A tyrosine on one helix of the target, a bacterial acetyltransferase (GNAT) domain protein, lay at the heart of the site occupied by a 63-residue minibinder. All structures and outcomes described here were computed, and none was tested experimentally.

Target sequence: MWQPPRIETKRLVLREVRLSDKDAVFEYGKKPHISKYTLWEPHETVEDSVDFIEKYAFSNYEQQVPEPFAITLKGDDRLIGCVGCFWVSTKNKCMELAYVLNDDFWGKGIVVEAAQEVVSYCFENFDIERIQCRCKAENIQSERVMQKLGFKYEGLLRNEIYHRGKHWDMKYYSILRSEVK

Starting binder sequence: MITEEEFIAMMKRLIELAQSDDPADRKEAKRLLRLALDFSVKAFQEYLQEYGANDVIRIVFGG

Computed backbone of the complex, before any changes:
């Protein structure tokens, strides 16, 4: 089965997610505040984390899609978060960036460091012209990440997503192939 | 083995259930998603892209 490559940054190693990461995924996935603005519900048992690895990550790898990379610190192979891109439309040459980080590691610029490399990797290795990223309008932390990555604001889509019993406004950002150095 | 018509019907139902706030519907969506992925990951992903429903798998199996 294809898997995303190992990528090193200043502080990080990005690698494929492995089934042995299940406890590390559960550690952040069980926390309700981590998924406050995500589409997925907090993981109730480690088997929910196994489902994420086996049904989501490995399904993407089977289709040669780099969603997700595991985020690890250099010298410590423990997964602390995930980052990757998945197809929005192969016809329109558009992928979407997604990320999550264990809150023990917030405030250190880790997501931006990891996502910069993933964006570069995706433009180099996939026939895409655009990478988009979106967040629920209230998710200021995620919006700040997009801004720091150099993504350009495109707008607010009112009531775009129905989730958890209500409609959510979604902010859209993107970066184009011509904008990546 | 399921037919193309059965697959399409399953995908329509899955998308509907994934957007419900009823826990029983979310449990059924998880069951249907497993069946869809076991049938064909490629067909599943192509259907979601064509119908603008790429969020379904992240709702059901995200992390």
């Amino acid at each position: 089965m294809w898997q995303p490559p190992r990528i090193e940054t200043k502080r990080l190693v990005l690698r494929e997610v492995r089934l042995s990461d299940k406890d590390a995924v559960f550690e952040y996935g069980k926390k309700p505040h981590i998924s406050k603005y995500t589409l997925w519900e907090p993981h109730e048992t480690v088997e929910d984390s196994v489902d994420f690895i086996e049904k989501y990550a490995f399904s993407n790898y089977e289709q040669q899609v780099p969603e997700p990379f595991a985020i690890t610190l250099k010298g410590d192979d423990r997964l602390i978060g995930c980052v990757g891109c998945f197809w929005v439309s192969t016809k329109n040459k558009c992928m979407e960036l997604a990320y999550v980080l264990n809150d023990d590691f917030w405030g250190k610029g880790i997501v931006v460091e990891a996502a910069q490399e993933v964006v570069s990797y995706c433009f180099e290795n996939f026939d895409i012209e655009r990478i988009q990223c979106r967040c629920k309008a209230e998710n200021i932390q995620s919006e700040r990440v997009m801004q720091k990555l150099g993504f350009k604001y495109e707008g607010l889509l009112r009531n775009e997503i129905y989730h958890r019993g209500k409609h959510w406004d979604m902010k859209y950002y993107s970066i184009l192939r011509s904008e990546v150095k | 083995m399921i037919t193309e018509e059965e697959f399409i019907a399953m995908m329509k139902r899955l998308i509907e259930l994934a957007q419900s706030d009823d826990p029983a519907d979310r449990k059924e969506a998880k069951r249907l998603l497993r069946l869809a992925l076991d049938f064909s990951v490629k067909a599943f992903q192509e259907y979601l892209q064509e119908y603008g429903a790429n969020d379904v798998i992240r709702i059901v199996f995200g992390g």

This tyrosine, Tyr56, met Ile57 and Arg58 of binder helix 4. Binder helices 2 and 3 followed the target from Asp48 to Gln63, while the binder's C-terminal tail reached target Tyr28 and His43. Each variant was made from, and compared with, the best design so far, termed the working design.

## Variant 1: R58N

Predicted binding deteriorated after R58N. In helix 4, Arg58 had rested against target Tyr56 and Phe86, despite the nearby positive charge of Arg134. The asparagine variant could not be placed reliably, suggesting that the long side chain's packing outweighed any repulsion.

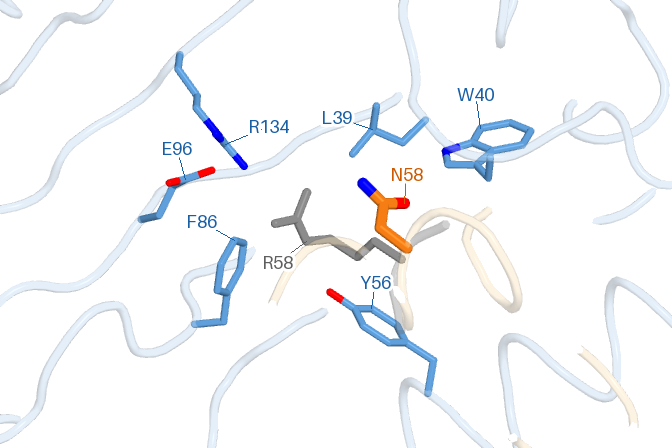
R58N near target Tyr56, Phe86 and Arg134, with the old side chain gray, the new one orange and target residues blue. Dashes in these pictures mark polar contacts in a single prediction; only those that persist from model to model count as bonds in the text.

## Variant 2: M10V

Under M10V, the modelled interface became stronger, and the mutation was carried forward. Neither methionine nor valine at this helix 1 position made a persistent contact with the target, so the contacts did not explain the gain.

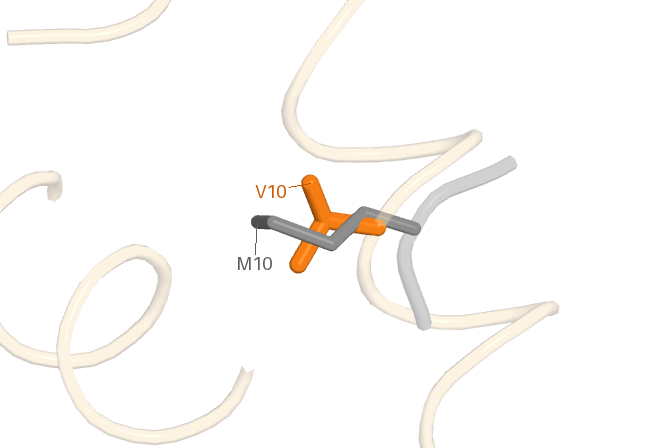
M10V, with no target residue close enough to be drawn.

## Variant 3: Q45L

The effect of Q45L was a large reduction in predicted target engagement. In helix 3, Gln45 had hydrogen-bonded to target Asn60 and leaned against Gln63. Leucine preserved the packing, but its side chain cannot form hydrogen bonds, which probably accounted for the loss.

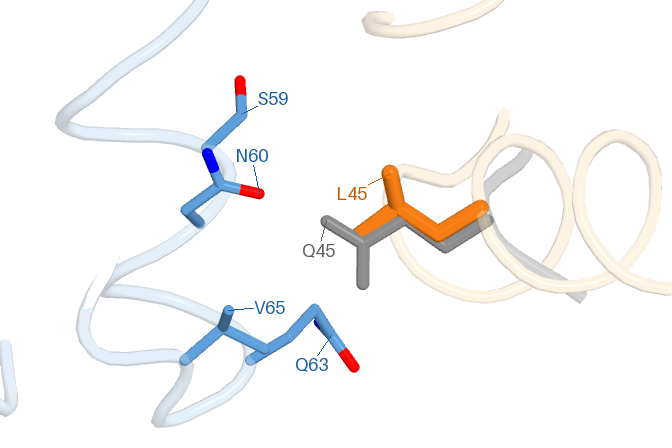
Q45L beside target Asn60 and Gln63.

## Variant 4: L37V

With L37V, computed affinity was greatly diminished. Leu37 in helix 2 had lain against target Lys55, whereas the variant gave no dependable binding geometry. The shorter, beta-branched valine may have failed to reach the aliphatic part of the lysine.

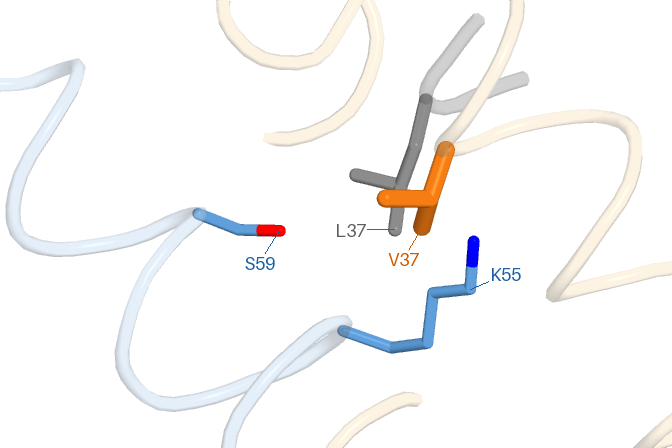
L37V beside target Lys55 and Ser59.

## Variant 5: L37F

The binder carrying L37F was expected to bind much less strongly. Again, no reliable complex emerged. Since both a smaller and a larger hydrophobic residue fared poorly, the contact with target Lys55 appeared to depend on leucine's shape.

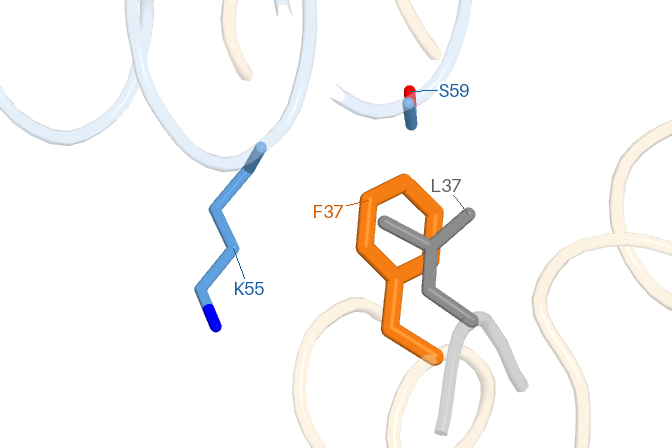
L37F with target Lys55 and Ser59.

## Variant 6: V41L

Modelled binding deteriorated sharply after V41L. Leucine retained this helix 3 position's contacts with target Ser59, Glu62 and Gln63, and binder Arg26 gained a salt bridge to target Glu41. However, binder Gln45, Gln49 and Asn54 lost their respective hydrogen bonds to target Asn60 and the backbones of Thr90 and Val88. The added bulk may have displaced the binder.

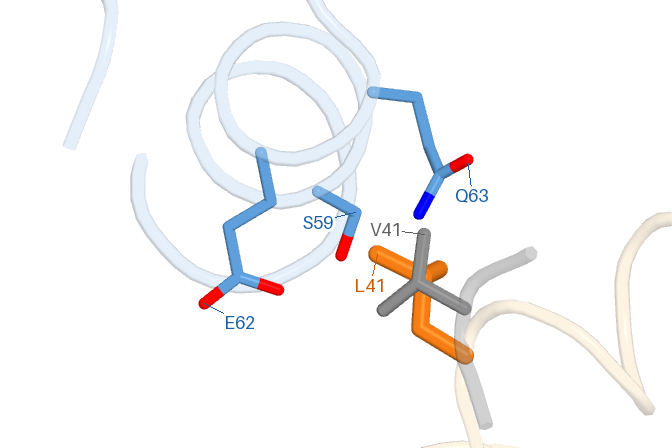
V41L among target Ser59, Glu62 and Gln63.

## Variant 7: Q19F

Under Q19F, the predicted interface became much stronger, and the mutation joined M10V in the working design. Both residues at this loop position only grazed target Tyr162. Elsewhere, binder Arg34 approached the like-charged target Lys55, which would not ordinarily help. The contacts therefore left this large gain unexplained.

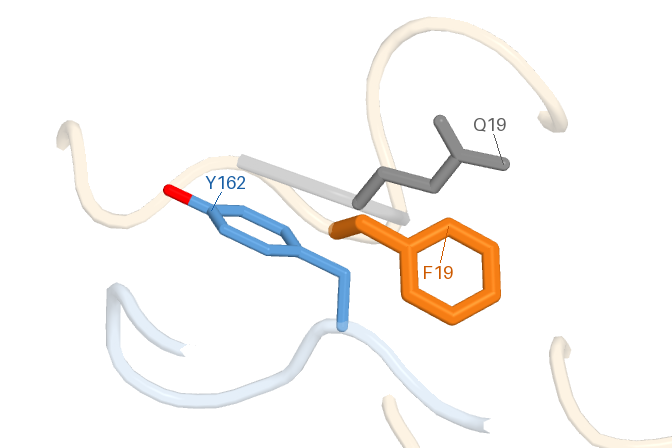
Q19F near target Tyr162.

## Variant 8: I57F

I57F improved computed target engagement and was also retained. In helix 4, Ile57 had packed only against target Tyr56, while phenylalanine also reached Lys55 and Ser59. The broad ring probably helped by covering more of the target helix.

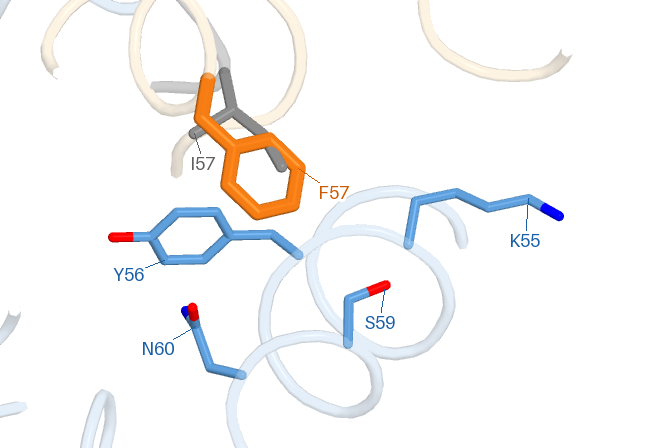
I57F beside target Lys55, Tyr56 and Ser59.

## Variant 9: V41K

With V41K, predicted affinity fell far below that of the working design. Lysine kept valine's packing partners and added a salt bridge to target Glu62, but binder Phe57 lost contact with target Ser59. Together with V41L, this suggested that a longer side chain here disturbed other contacts, even when its charge was complementary.

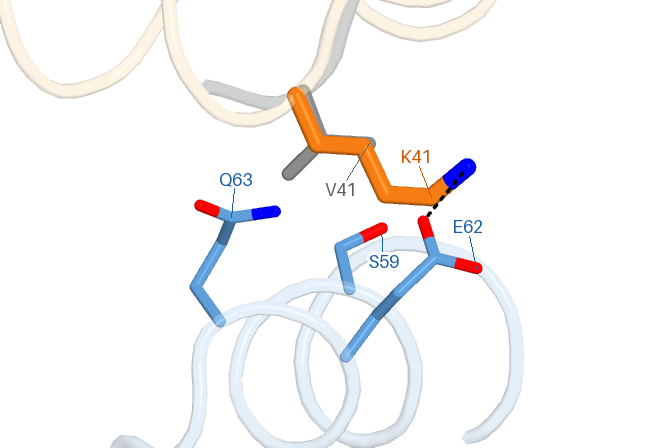
V41K among target Ser59, Glu62 and Gln63.

## Variant 10: R58D

The binder carrying R58D was expected to bind less strongly. Aspartate removed the like-charge pairing with target Arg134, but gave up arginine's packing against Tyr56 and Phe86 and merely brushed Leu39, Trp40 and Tyr56. As with asparagine, reach seemed to matter more than charge.

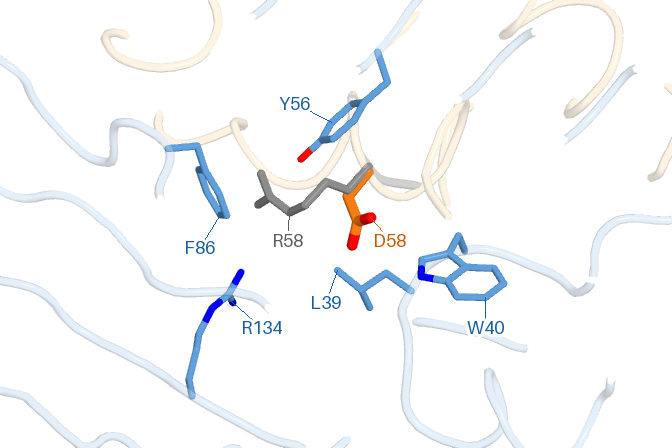
R58D near target Leu39, Trp40, Tyr56, Phe86 and Arg134.

## Variant 11: Q49H

Computed binding deteriorated after Q49H. In helix 3, Gln49 had hydrogen-bonded to the backbone and side chain of target Thr90. Histidine instead lay against target Ser89 and bonded to the Val88 backbone, while binder Asn54 lost its own bond to Val88. The ring may thus have displaced a neighbour's interaction while abandoning glutamine's.

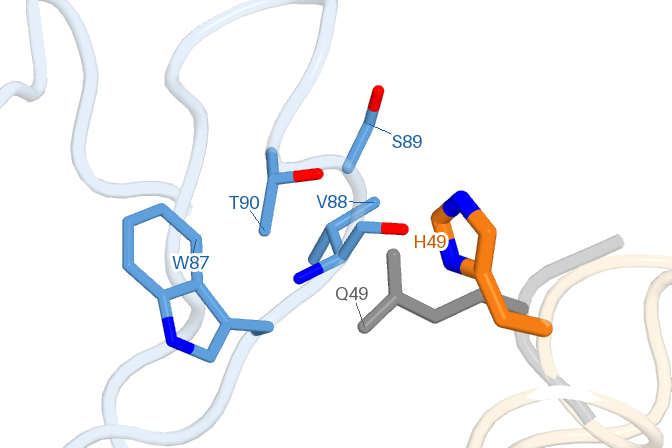
Q49H alongside target Val88, Ser89 and Thr90.

## Variant 12: G62M

Under G62M, the modelled interface became much weaker. In the binder's tail, methionine packed against target Trp40, Phe52 and Tyr56, but the backbone hydrogen bonds from position 62 to target His43 and from Gly63 to target Tyr28 disappeared. Binder Phe57 also left target Ser59. Making room for a side chain probably rerouted the tail.

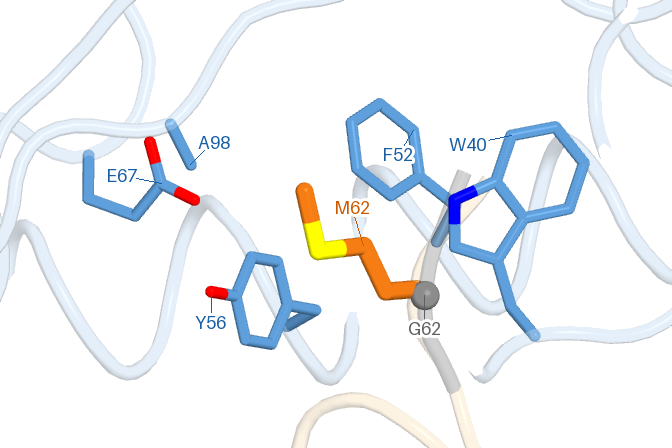
G62M near target Trp40, Phe52 and Tyr56.

## Variant 13: R26P

R26P greatly reduced predicted target engagement. Binder Arg26 had made only marginal contact with target Glu41, yet the variant had no trustworthy placement. Proline lacks a backbone amide hydrogen and may have distorted helix 2, which carried the salt bridges to target Asp48 and Asp51.

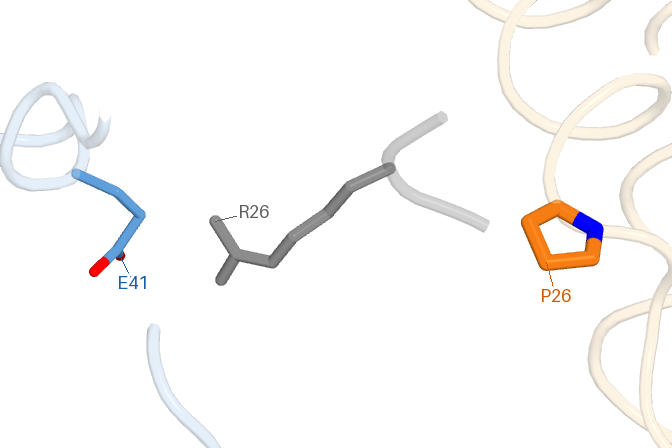
R26P laid onto the earlier design's pose, near target Glu41.

## Variant 14: F61D

With F61D, computed affinity was severely diminished. Phe61 in helix 4 had covered target Asp51 and Lys55, and no convincing complex was obtained with aspartate. Losing the ring and placing a negative charge near Asp51 were both plausible causes.

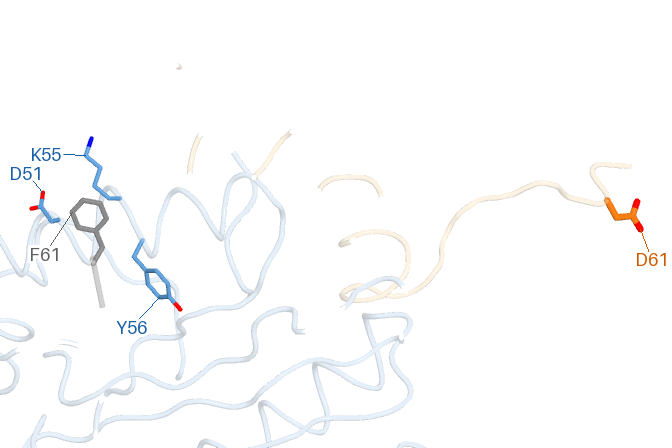
F61D laid onto the earlier design's pose, near target Asp51, Lys55 and Tyr56.

## Variant 15: F57Q

The binder carrying F57Q was predicted to bind less strongly. Glutamine still touched target Tyr56 but replaced the ring's other packing with hydrogen bonds to Ser59 and the Lys55 backbone. Binder Arg58 gained a salt bridge to target Glu96, while binder Arg34 stopped packing against target Lys55. The polar gains apparently did not repay the lost nonpolar burial.

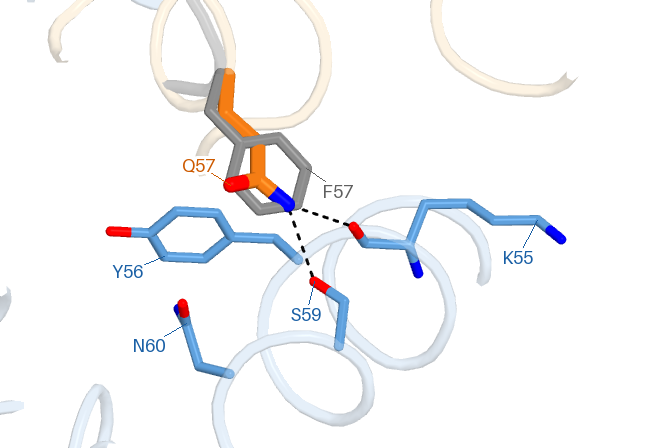
F57Q beside target Lys55, Tyr56 and Ser59.

## Variant 16: G63I

Predicted binding deteriorated steeply after G63I. The terminal isoleucine nestled against target Tyr28, Trp40, His43 and Phe52, and its backbone bonded to Trp40 instead of Tyr28. Binder Arg58 gained a salt bridge to target Glu96, but binder Gly62 lost its backbone bond to target His43. As with G62M, added packing seemed a poor exchange for the tail's original hydrogen bonds.

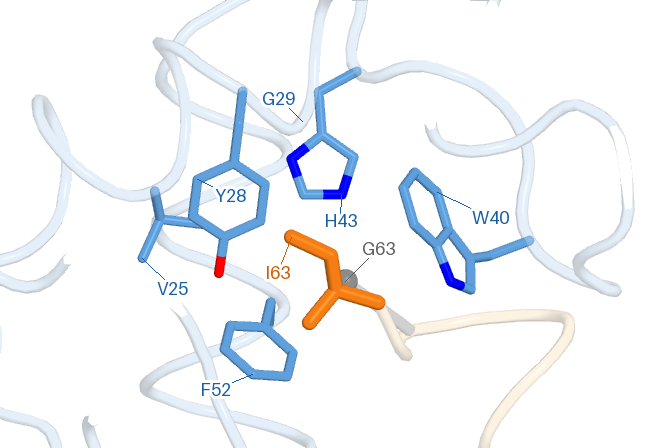
G63I among target Tyr28, Trp40, His43 and Phe52.

## Final design and target preferences

The best design overall was M10V/Q19F/I57F, which was predicted to bind far better than the start and had a confidently modelled interface.

Final binder sequence: MITEEEFIAVMKRLIELAFSDDPADRKEAKRLLRLALDFSVKAFQEYLQEYGANDVFRIVFGG

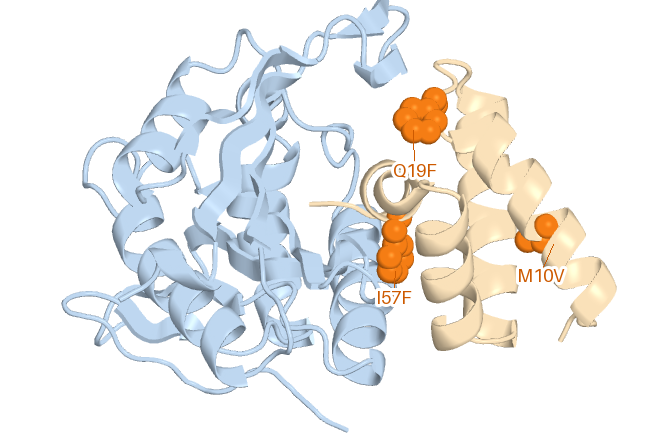
The final complex, with the target pale blue, the binder pale orange and side chains differing from the start as orange spheres.

The predictions favored closely fitted packing along the target helix bearing Lys55, Tyr56 and Ser59: leucine at binder position 37, compact valine at 41, phenylalanine at 57 and 61, and a long arginine at 58. They also favored hydrogen-bonding glutamines at 45 and 49, and glycines at 62 and 63, whose backbones reached target His43 and Tyr28. Binder Val10 and Phe19 were preferred for reasons the contacts did not reveal.

Other contacts in the final model were never tested by mutation. Binder Lys30, Arg34 and Asp55 formed salt bridges with target Asp48, Asp51 and Arg134, respectively, and binder Ile59 rested on target Leu39. The target backbone bonded to binder Asn54 at Val88, and to binder Asp21 at Arg164 and Gly165.

The predictions disfavored resizing binder Leu37, lengthening Val41, shortening Arg58, making position 57 or 61 polar, placing proline at 26, and trading the hydrogen bonds of the glutamines or the glycine tail for extra packing.